# Substitutions in a nanobody directed at a HicB family antitoxin

The target is a type II toxin-antitoxin system HicB family antitoxin from Nitrososphaera sp., possibly a single domain of it.

Target sequence: MPVKVGKKTYTARVHHDKKEKYAYSGKCVELPAAITAGRTMDELKKNMKEAIQLVLKATKDVPSKPQLA

Starting nanobody, numbered sequentially along the chain: QVQLQESGGGLVQPGGSLRLSCAASGSSYPLPYMGWYRQDPGKGRELVALINKGGRTLYAGSVKGRFTISRDNAKNTVYLEMSSLKPEDTAVYYCNAADGLIPEDSTDFWGQGTQVTVSS

Co-folded model of the target and the binder:
């Protein structure tokens, strides 16, 4: 499943299990920490976009020294 | 514009707990991301926890299960509940906020830091 975030497209590996309340689960191939689920494919895609965005924020380079504004 | 003020740091014994707070001013809307970073002297600033506007969280592995991040969107305030504290958690803790969902389209804002010291 392709997931566009900004200028890049990410790959979500999707599993479907009819026995689960959240029947669709996904993991981003490029960003393995982005794992989520949904009741529908549309919900999973939305949740995966948010999970990817959060991982991208978490991996952004930060100042090595405190900066005064 | 956006200004962040941390509070709640201090000295605590190993196994103790602390609650950090950070209020954002200068924004009339909930910020897309709020979070906590920490830094030892002479080292880089490292992620502790992040939370988005909808409440989705991410934790550093070293704090997962011991720390809980939360936010109050009405107050534009983020919290870090720290439990089972260890000496290696000793650091200056910095509040962070970001005004965009994508790093290349976002500005980061930083607090001045609050010291947390875990020592017997």
């Amino acid at each position: 499943m392709p997931v566009k975030v900004g200028k890049k497209t990410y790959t979500a590996r999707v599993h479907h299990d009819k026995k689960e309340k959240y029947a669709y689960s996904g993991k981003c191939v490029e960003l393995p920490a982005a794992i989520t689920a949904g009741r529908t494919m549309d919900e999973l895609k939305k949740n995966m976009k948010e999970a990817i965005q959060l991982v991208l924020k978490a991996t952004k380079d930060v100042p090595s020294k405190p900066q005064l504004a | 514009q956006v200004q962040l003020q941390e509070s709640g740091g201090g000295l605590v014994q190993p196994g103790g707990s602390l609650r950090l707070s950070c209020a954002a001013s200068g924004s009339s809307y909930p910020l897309p991301y709020m979070g906590w970073y920490r830094q030892d002297p002479g080292k880089g600033r490292e992620l502790v926890a992040l939370i988005n506007k909808g409440g989705r969280t991410l934790y550093a592995g070293s704090v997962k299960g011991r720390f809980t991040i939360s936010r109050d969107n009405a107050k534009n305030t983020v919290y870090l509940e720290m439990s089972s504290l260890k000496p290696e958690d000793t650091a200056v803790y910095y509040c962070n906020a970001a005004d965009g969902l994508i790093p290349e389209d976002s500005t980061d804002f930083w607090g001045q830091g609050t010291q947390v010291t875990v020592s017997s």

All structures described here, and every gain, loss or lack of change in binding, are computed rather than measured.

## CDR2 and CDR3 along the target helix

The first mutant, Arg56Tyr/Leu101Tyr, ranks worse than the starting design. Arg56, in the binder's CDR2, forms a salt bridge with Glu50 on the target helix and rests against its Ala51 and Leu54, whereas Leu101 in CDR3 only grazes target Gln53. The mutant cannot be placed reliably, so the lost charge pair is only a plausible cause.

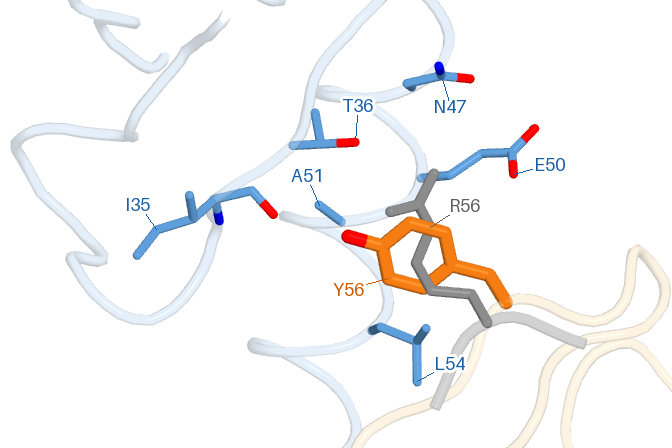
Arg56Tyr is shown near target Asn47, Glu50 and Leu54, with the old side chain gray, the new one orange and target residues blue. These views use one predicted model apiece and draw its polar contacts as dashes; some don't hold up in repeat predictions, and the text doesn't count them.

Predicted binding is greatly reduced by Leu50Arg/Leu58Thr. These CDR2 leucines together cover target Leu54, Val55, Lys57 and Ala58, a largely nonpolar surface. No dependable arrangement emerges for the mutant, but arginine would bring positive charge close to target Lys57, and threonine would offer less hydrophobic cover.

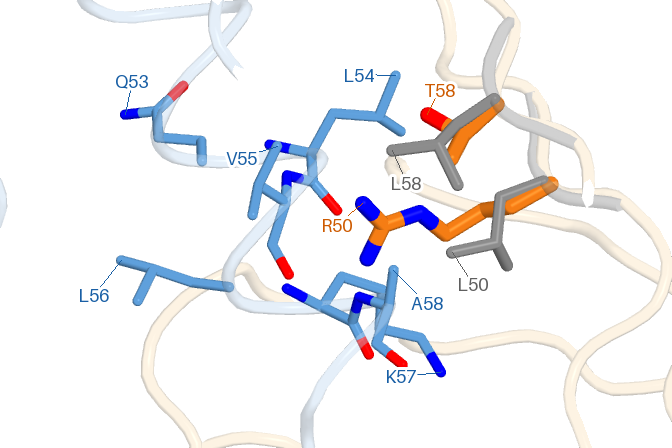
Leu50Arg/Leu58Thr is overlaid on the earlier design's pose beside target Leu54, Val55, Lys57 and Ala58.

In CDR3, Ile102Val/Pro103Val leaves predicted binding essentially unchanged and is not kept. Val102 retains the isoleucine's contact with target Gly6 but not Val5. Val103 lies against target Leu56 and Lys60 as proline does, though without the backbone hydrogen bond to Lys60. Small nonpolar residues appear adequate here.

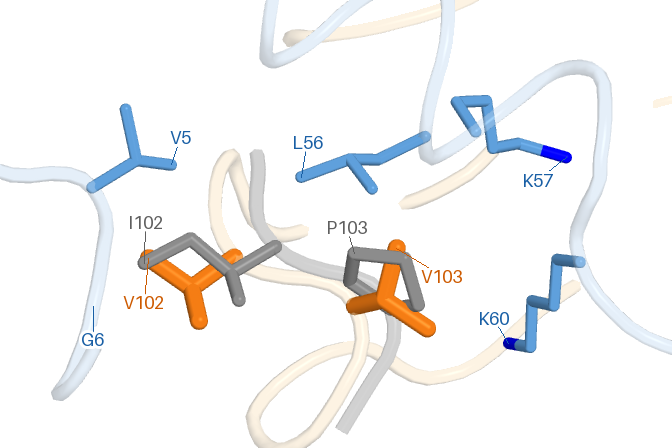
Ile102Val/Pro103Val appears with target Val5, Gly6, Leu56 and Lys60.

Leu58Trp/Leu101Thr is less likely to bind than the starting design, by the model. Tryptophan keeps target Leu54 and Ala58 but loses Val55, while position 101 stays at the margin of target Gln53. Binder Tyr33 gains a hydrogen bond to the target backbone, but Tyr37 loses its bond to target Lys57 and Trp110 leaves target Pro63. The bulky indole may shift the fit, although its effect is not isolated.

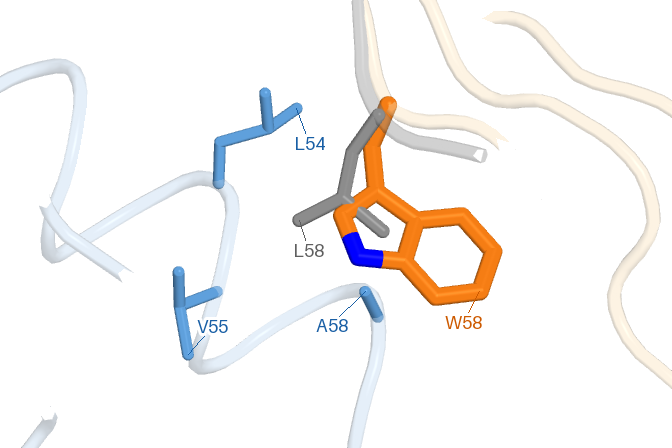
Leu58Trp faces target Leu54, Val55 and Ala58.

With Arg56Tyr alone, predicted affinity decreases. The tyrosine hydrogen-bonds to target Asn47 and still touches Glu50, but gives up the salt bridge and the contacts with Ala51 and Leu54. A new hydrogen bond from binder Asn52 to target Glu50 does not make up the difference, suggesting that arginine's charge and reach suit this site.

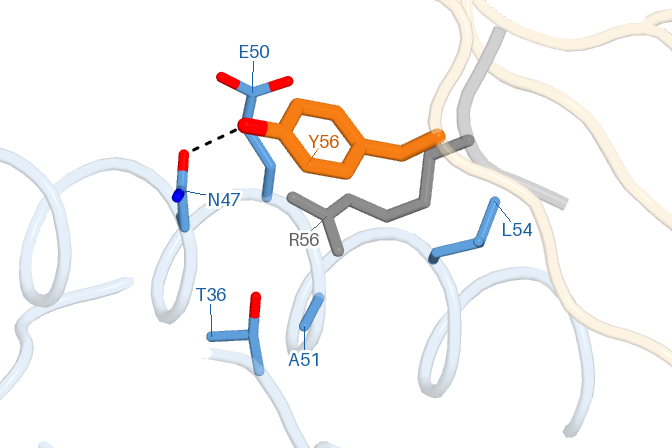
Arg56Tyr is drawn among target Asn47, Glu50, Ala51 and Leu54.

Gly54Asn/Leu58Tyr ranks better and becomes the best design so far. Where glycine has no lasting contact, Asn54 in CDR2 hydrogen-bonds to target Glu50, an amide being a natural donor to a carboxylate. Tyr58 preserves the leucine's contacts with target Leu54, Val55 and Ala58. Either substitution could supply the gain, which comes despite binder Ile102 and Trp110 parting from target Gly6 and Pro63, respectively.

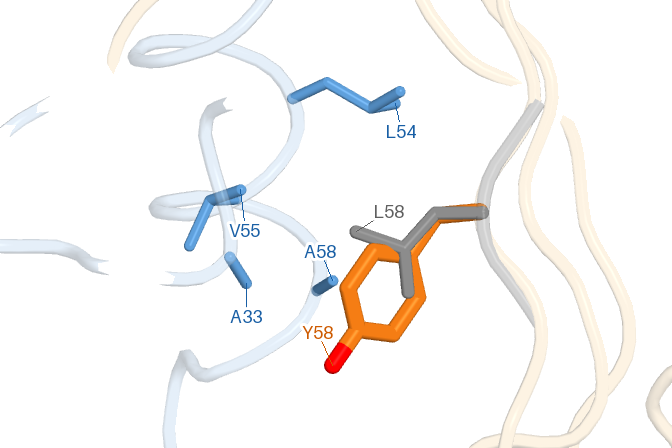
Leu58Tyr is seen with target Ala33, Leu54, Val55 and Ala58.

## Around target Glu50, Gln53 and Lys57

Asp108Asn is predicted to be severely damaging. This CDR3 aspartate forms salt bridges with target Lys57 and Lys60, whereas asparagine keeps only a hydrogen bond to Lys57. Binder Tyr37 and Ala98 also lose hold of that lysine. Because the two side chains are almost the same size, the negative charge is probably what matters.

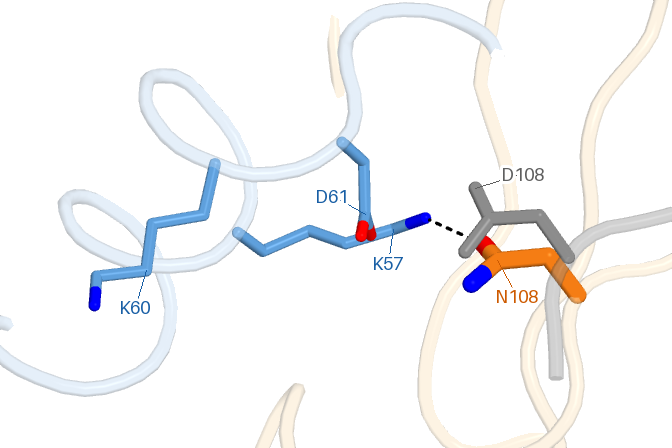
Asp108Asn is shown beside target Lys57, Lys60 and Asp61.

Predicted affinity decreases sharply with Asn52Glu/Ala98Leu. Asn52 in CDR2 sits at the edge of target Glu50, and Ala98 in CDR3 lies against target Lys57. Glutamate could repel the former and leucine could crowd the latter, but without a trustworthy model of the complex both ideas remain conjecture.

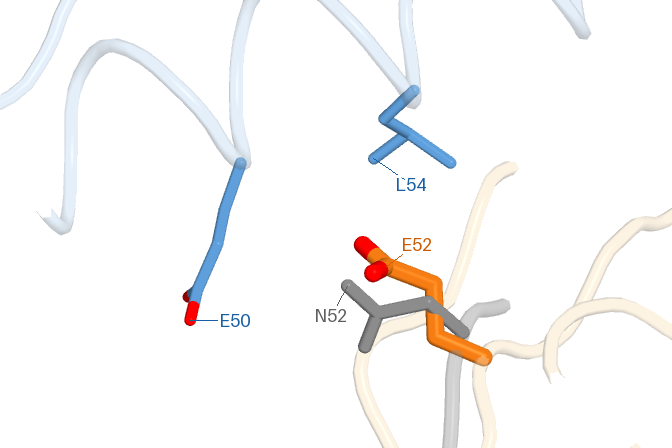
Asn52Glu appears near target Glu50 and Leu54.

Leu101Glu/Ile102Asp improves predicted binding, and both substitutions are carried forward. Ile102 only brushes target Val5, Gly6 and Gln53, while Asp102 hydrogen-bonds to Gln53. Glu101 remains peripheral, and binder Tyr33 loses its bond to the backbone of target Gln53. Acidic residues may suit this loosely engaged stretch of CDR3 because the target is rich in lysine, though neither forms a salt bridge.

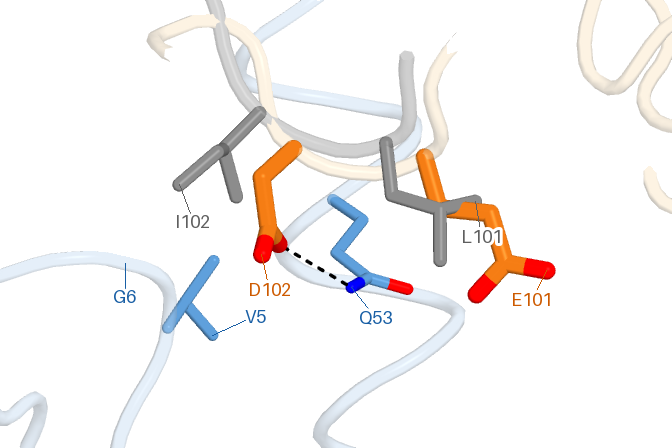
Leu101Glu/Ile102Asp is drawn with target Val5, Gly6 and Gln53.

The mutant Leu50Ala/Asn96Pro ranks far worse than the best design so far. Alanine removes most of a side chain that spans target Leu54, Lys57 and Ala58. Proline removes the amide with which Asn96, at the base of CDR3, hydrogen-bonds to target Lys57, and may distort the backbone. The mutant's placement is too uncertain to reveal any new contacts.

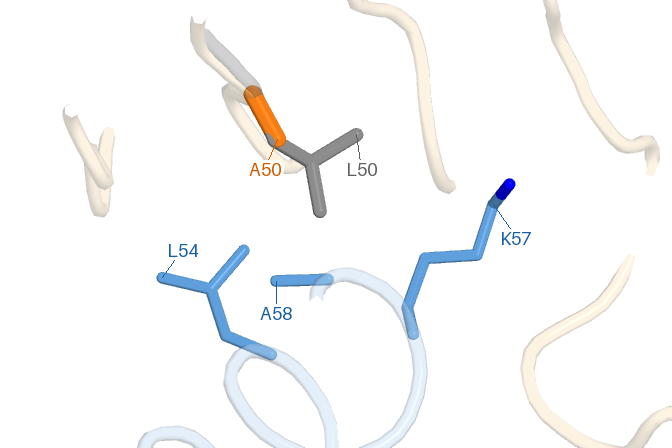
Leu50Ala is superimposed on the earlier design's pose, next to target Leu54, Lys57 and Ala58.

Predicted binding is reduced by Asn54Ala/Asn96Gln. The hydrogen bonds from binder position 54 to target Glu50 and from position 96 to target Lys57 both fade to glancing contact. Framework residues Gln39 and Arg45 newly reach target Ser64 and Pro66, respectively, evidently without compensating. Either substitution could be responsible.

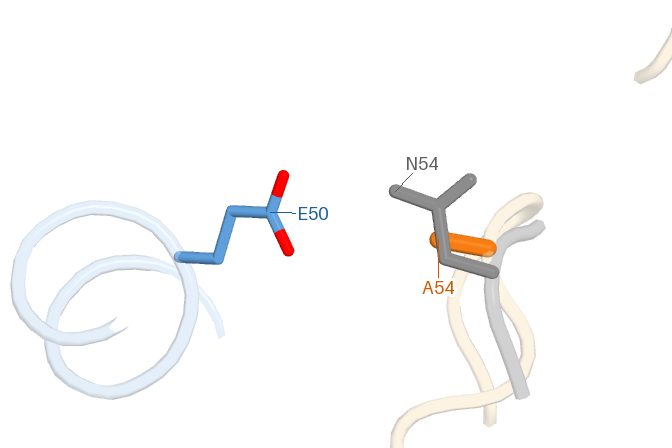
Asn54Ala is shown with target Glu50.

Asn96Leu is predicted to be advantageous and joins the best design so far. Leucine gives up the hydrogen bond to target Lys57 and scarcely meets it. However, binder Ser106 now bonds to that lysine, and Pro103 settles against target Gln53 and Lys57, while binder Asp102 releases Gln53. The benefit may therefore be indirect, arising from how leucine positions CDR3.

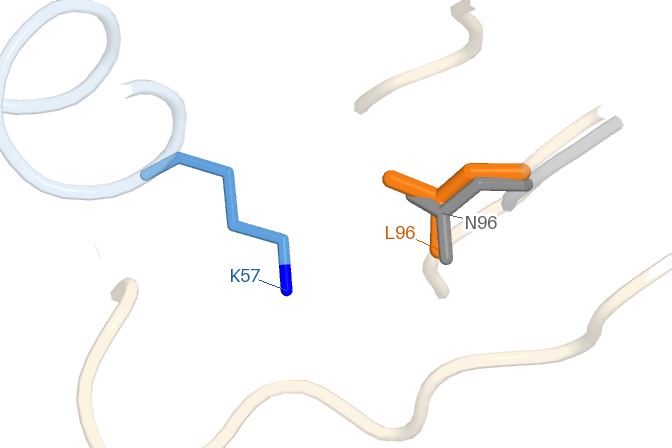
Asn96Leu is seen beside target Lys57.

## The helix face and its flanking contacts

By the model, Tyr58Trp/Pro103Asn is much less likely to bind. Tryptophan again loses target Val55. Asn103 keeps only target Lys57, abandoning the proline's contacts with Gln53 and Leu56 and its backbone hydrogen bond to Lys60. Poorer nonpolar cover at both sites probably outweighs the contacts gained elsewhere with target Gln53 and Pro63.

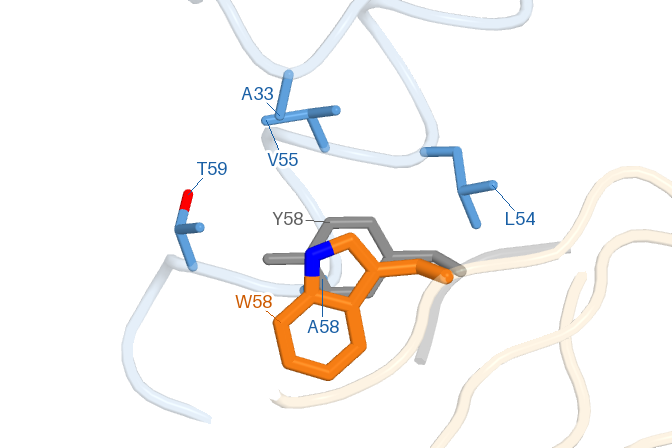
Tyr58Trp faces target Leu54, Val55, Ala58 and Thr59.

Arg56Lys ranks worse. Lysine still lies along target Ala51 and Leu54, but makes neither the salt bridge to Glu50 nor the hydrogen bond to Thr36 that arginine provides in the best design so far. Positive charge alone thus seems insufficient. Together with the tyrosine result, this points to the broad, hydrogen-donating guanidinium group.

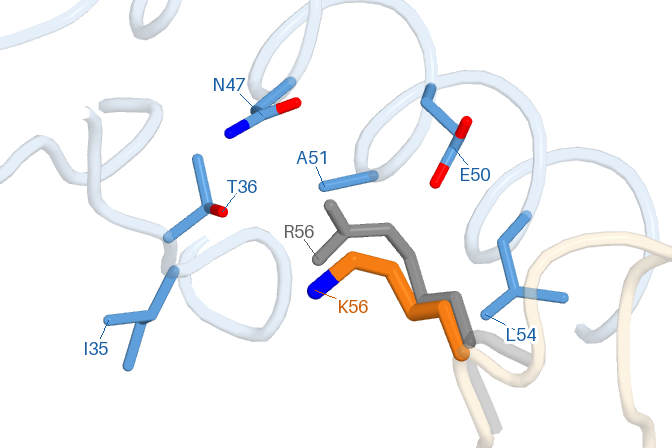
Arg56Lys appears among target Thr36, Glu50, Ala51 and Leu54.

Tyr33Phe/Pro103Val is predicted to be tolerated, ranking about the same, and is not adopted. In CDR1, phenylalanine keeps the tyrosine's contacts with target Leu54 and Lys57 and adds Gln53, so the hydroxyl appears dispensable. Val103 meets target Lys57 and Lys60, again without the backbone bond. Binder Ser106 loses its hydrogen bond, perhaps offset by new ones from Arg56 and Asp102.

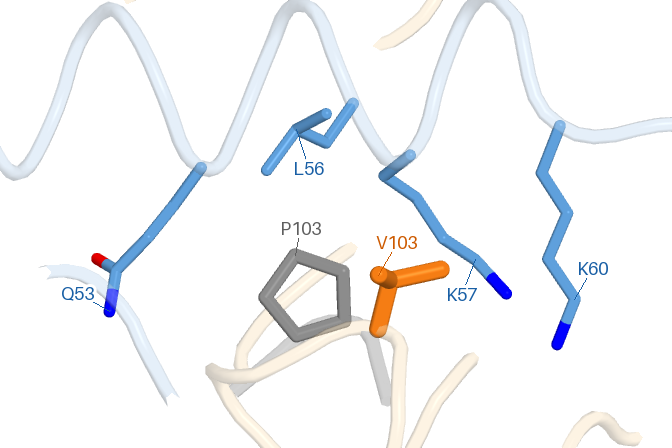
Pro103Val is drawn with target Gln53, Leu56, Lys57 and Lys60.

A large decrease in predicted affinity follows Asn52Tyr. At this stage binder Asn52 hydrogen-bonds to target Glu50. Tyrosine merely leans on the glutamate, and neighboring binder Asn54 loses its close packing there. A compact, neutral donor seems to fit best, which also agrees with the earlier mutant containing Glu52.

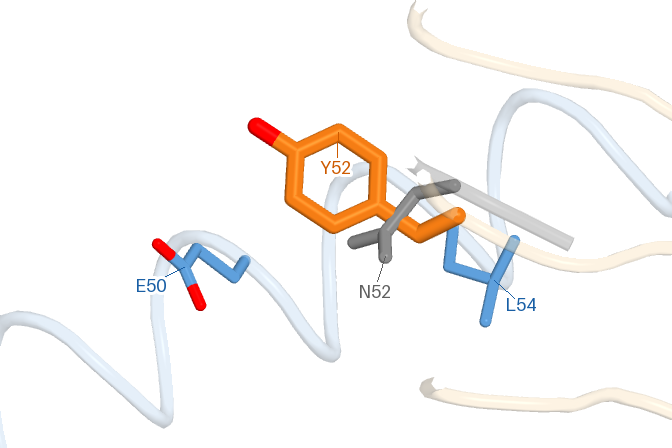
Asn52Tyr is shown next to target Glu50 and Leu54.

## CDR3 and the C-terminal end of the helix

Leu96Ser reduces predicted binding. Leucine itself hardly reaches target Lys57, and serine makes no persistent contact. The gains that accompanied leucine are reversed: binder Pro103 leaves target Gln53 and Lys57, and Ser106 loses its bond to that lysine. This supports an indirect, loop-shaping role for Leu96.

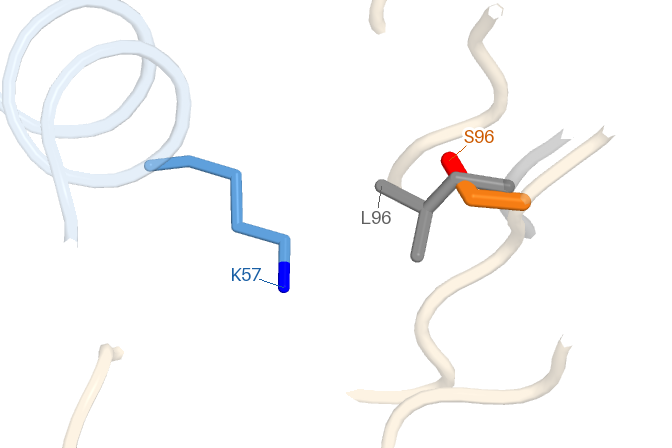
Leu96Ser appears with target Lys57.

Tyr58Leu/Pro103Lys ranks far below the best design so far. The restored leucine touches target Leu54 and Val55 but not Ala58, and Lys103 maintains none of the proline's contacts. Repulsion from target Lys57 and Lys60 is a reasonable inference, although the reversal at position 58 may contribute.

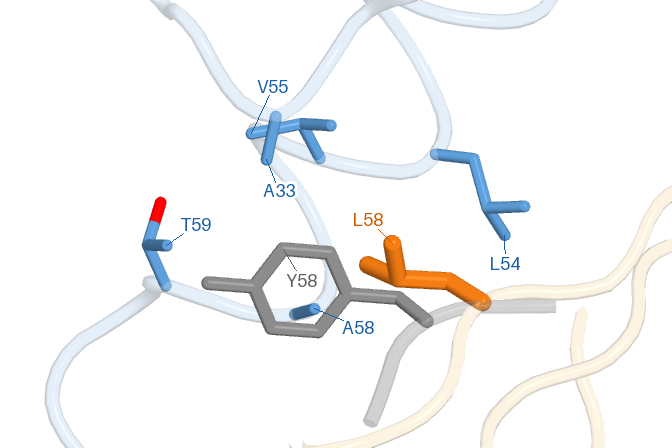
Tyr58Leu is seen against target Leu54, Val55 and Ala58.

With Leu96Val/Ser106Lys, predicted binding is strongly reduced. Val96 has no stable contact, and Lys106 exchanges the serine's hydrogen bond to target Lys57 for a faint approach to Asp61. CDR3 engages differently, with binder Glu104 pairing with target Lys60 while Pro103 loses its backbone bond there. Losing Leu96, adding positive charge near the target's lysines, or both could explain the result.

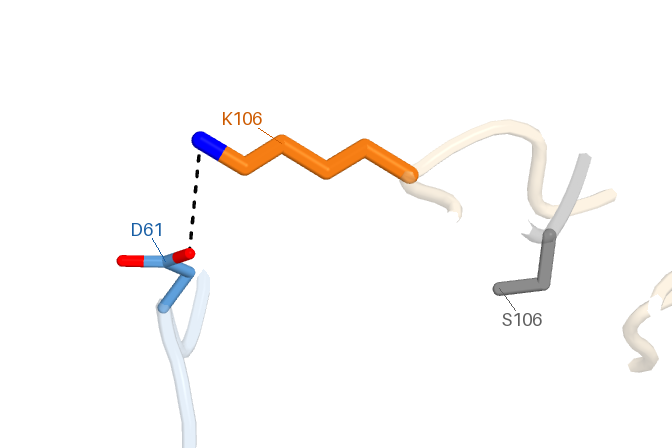
Ser106Lys is shown near target Asp61, with the old binder overlaid on the new pose.

## What the target asks of a binder

The best design overall carries Gly54Asn/Leu58Tyr/Asn96Leu/Leu101Glu/Ile102Asp. It ranks far better than the starting design, and its interface is predicted with moderate confidence.

Final sequence: QVQLQESGGGLVQPGGSLRLSCAASGSSYPLPYMGWYRQDPGKGRELVALINKNGRTYYAGSVKGRFTISRDNAKNTVYLEMSSLKPEDTAVYYCLAADGEDPEDSTDFWGQGTQVTVSS

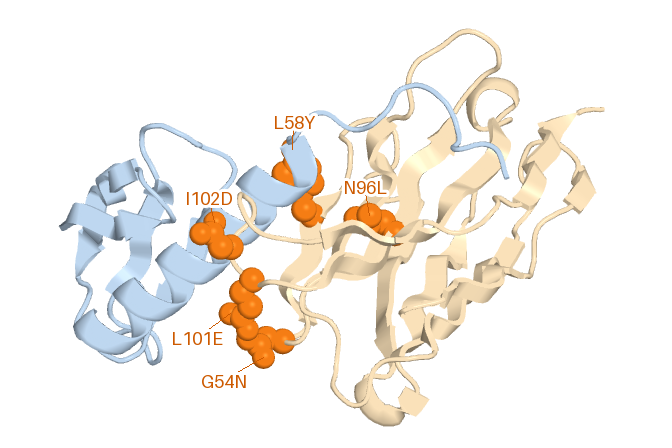
The whole final complex shows the target in pale blue and the binder in pale orange, with side chains that differ from the start as orange spheres.

The predictions favor a binder that matches the changing chemistry along the target helix. Around target Glu50 they favor hydrogen-bond donors in CDR2: arginine at 56, asparagine at 52 and probably asparagine at 54. Over target Leu54, Val55 and Ala58 they favor hydrophobic cover from binder Leu50, Tyr58 and an aromatic ring at 33, although these positions are only ever changed alongside others.

Near target Lys57 and Lys60, the clearest preference is for the negative charge of binder Asp108. Proline or valine suits position 103, Ser106 offers a hydrogen bond, and Leu96 appears to support the loop. The acidic pair at 101 and 102 is favored as a unit.

The predictions argue against neutralizing Asp108, or placing lysine or tyrosine at 56, tyrosine at 52 or serine at 96. Less directly, the paired substitutions also disfavor replacing Leu50, putting tryptophan at 58 or asparagine at 103, and adding lysines to CDR3 opposite those of the target.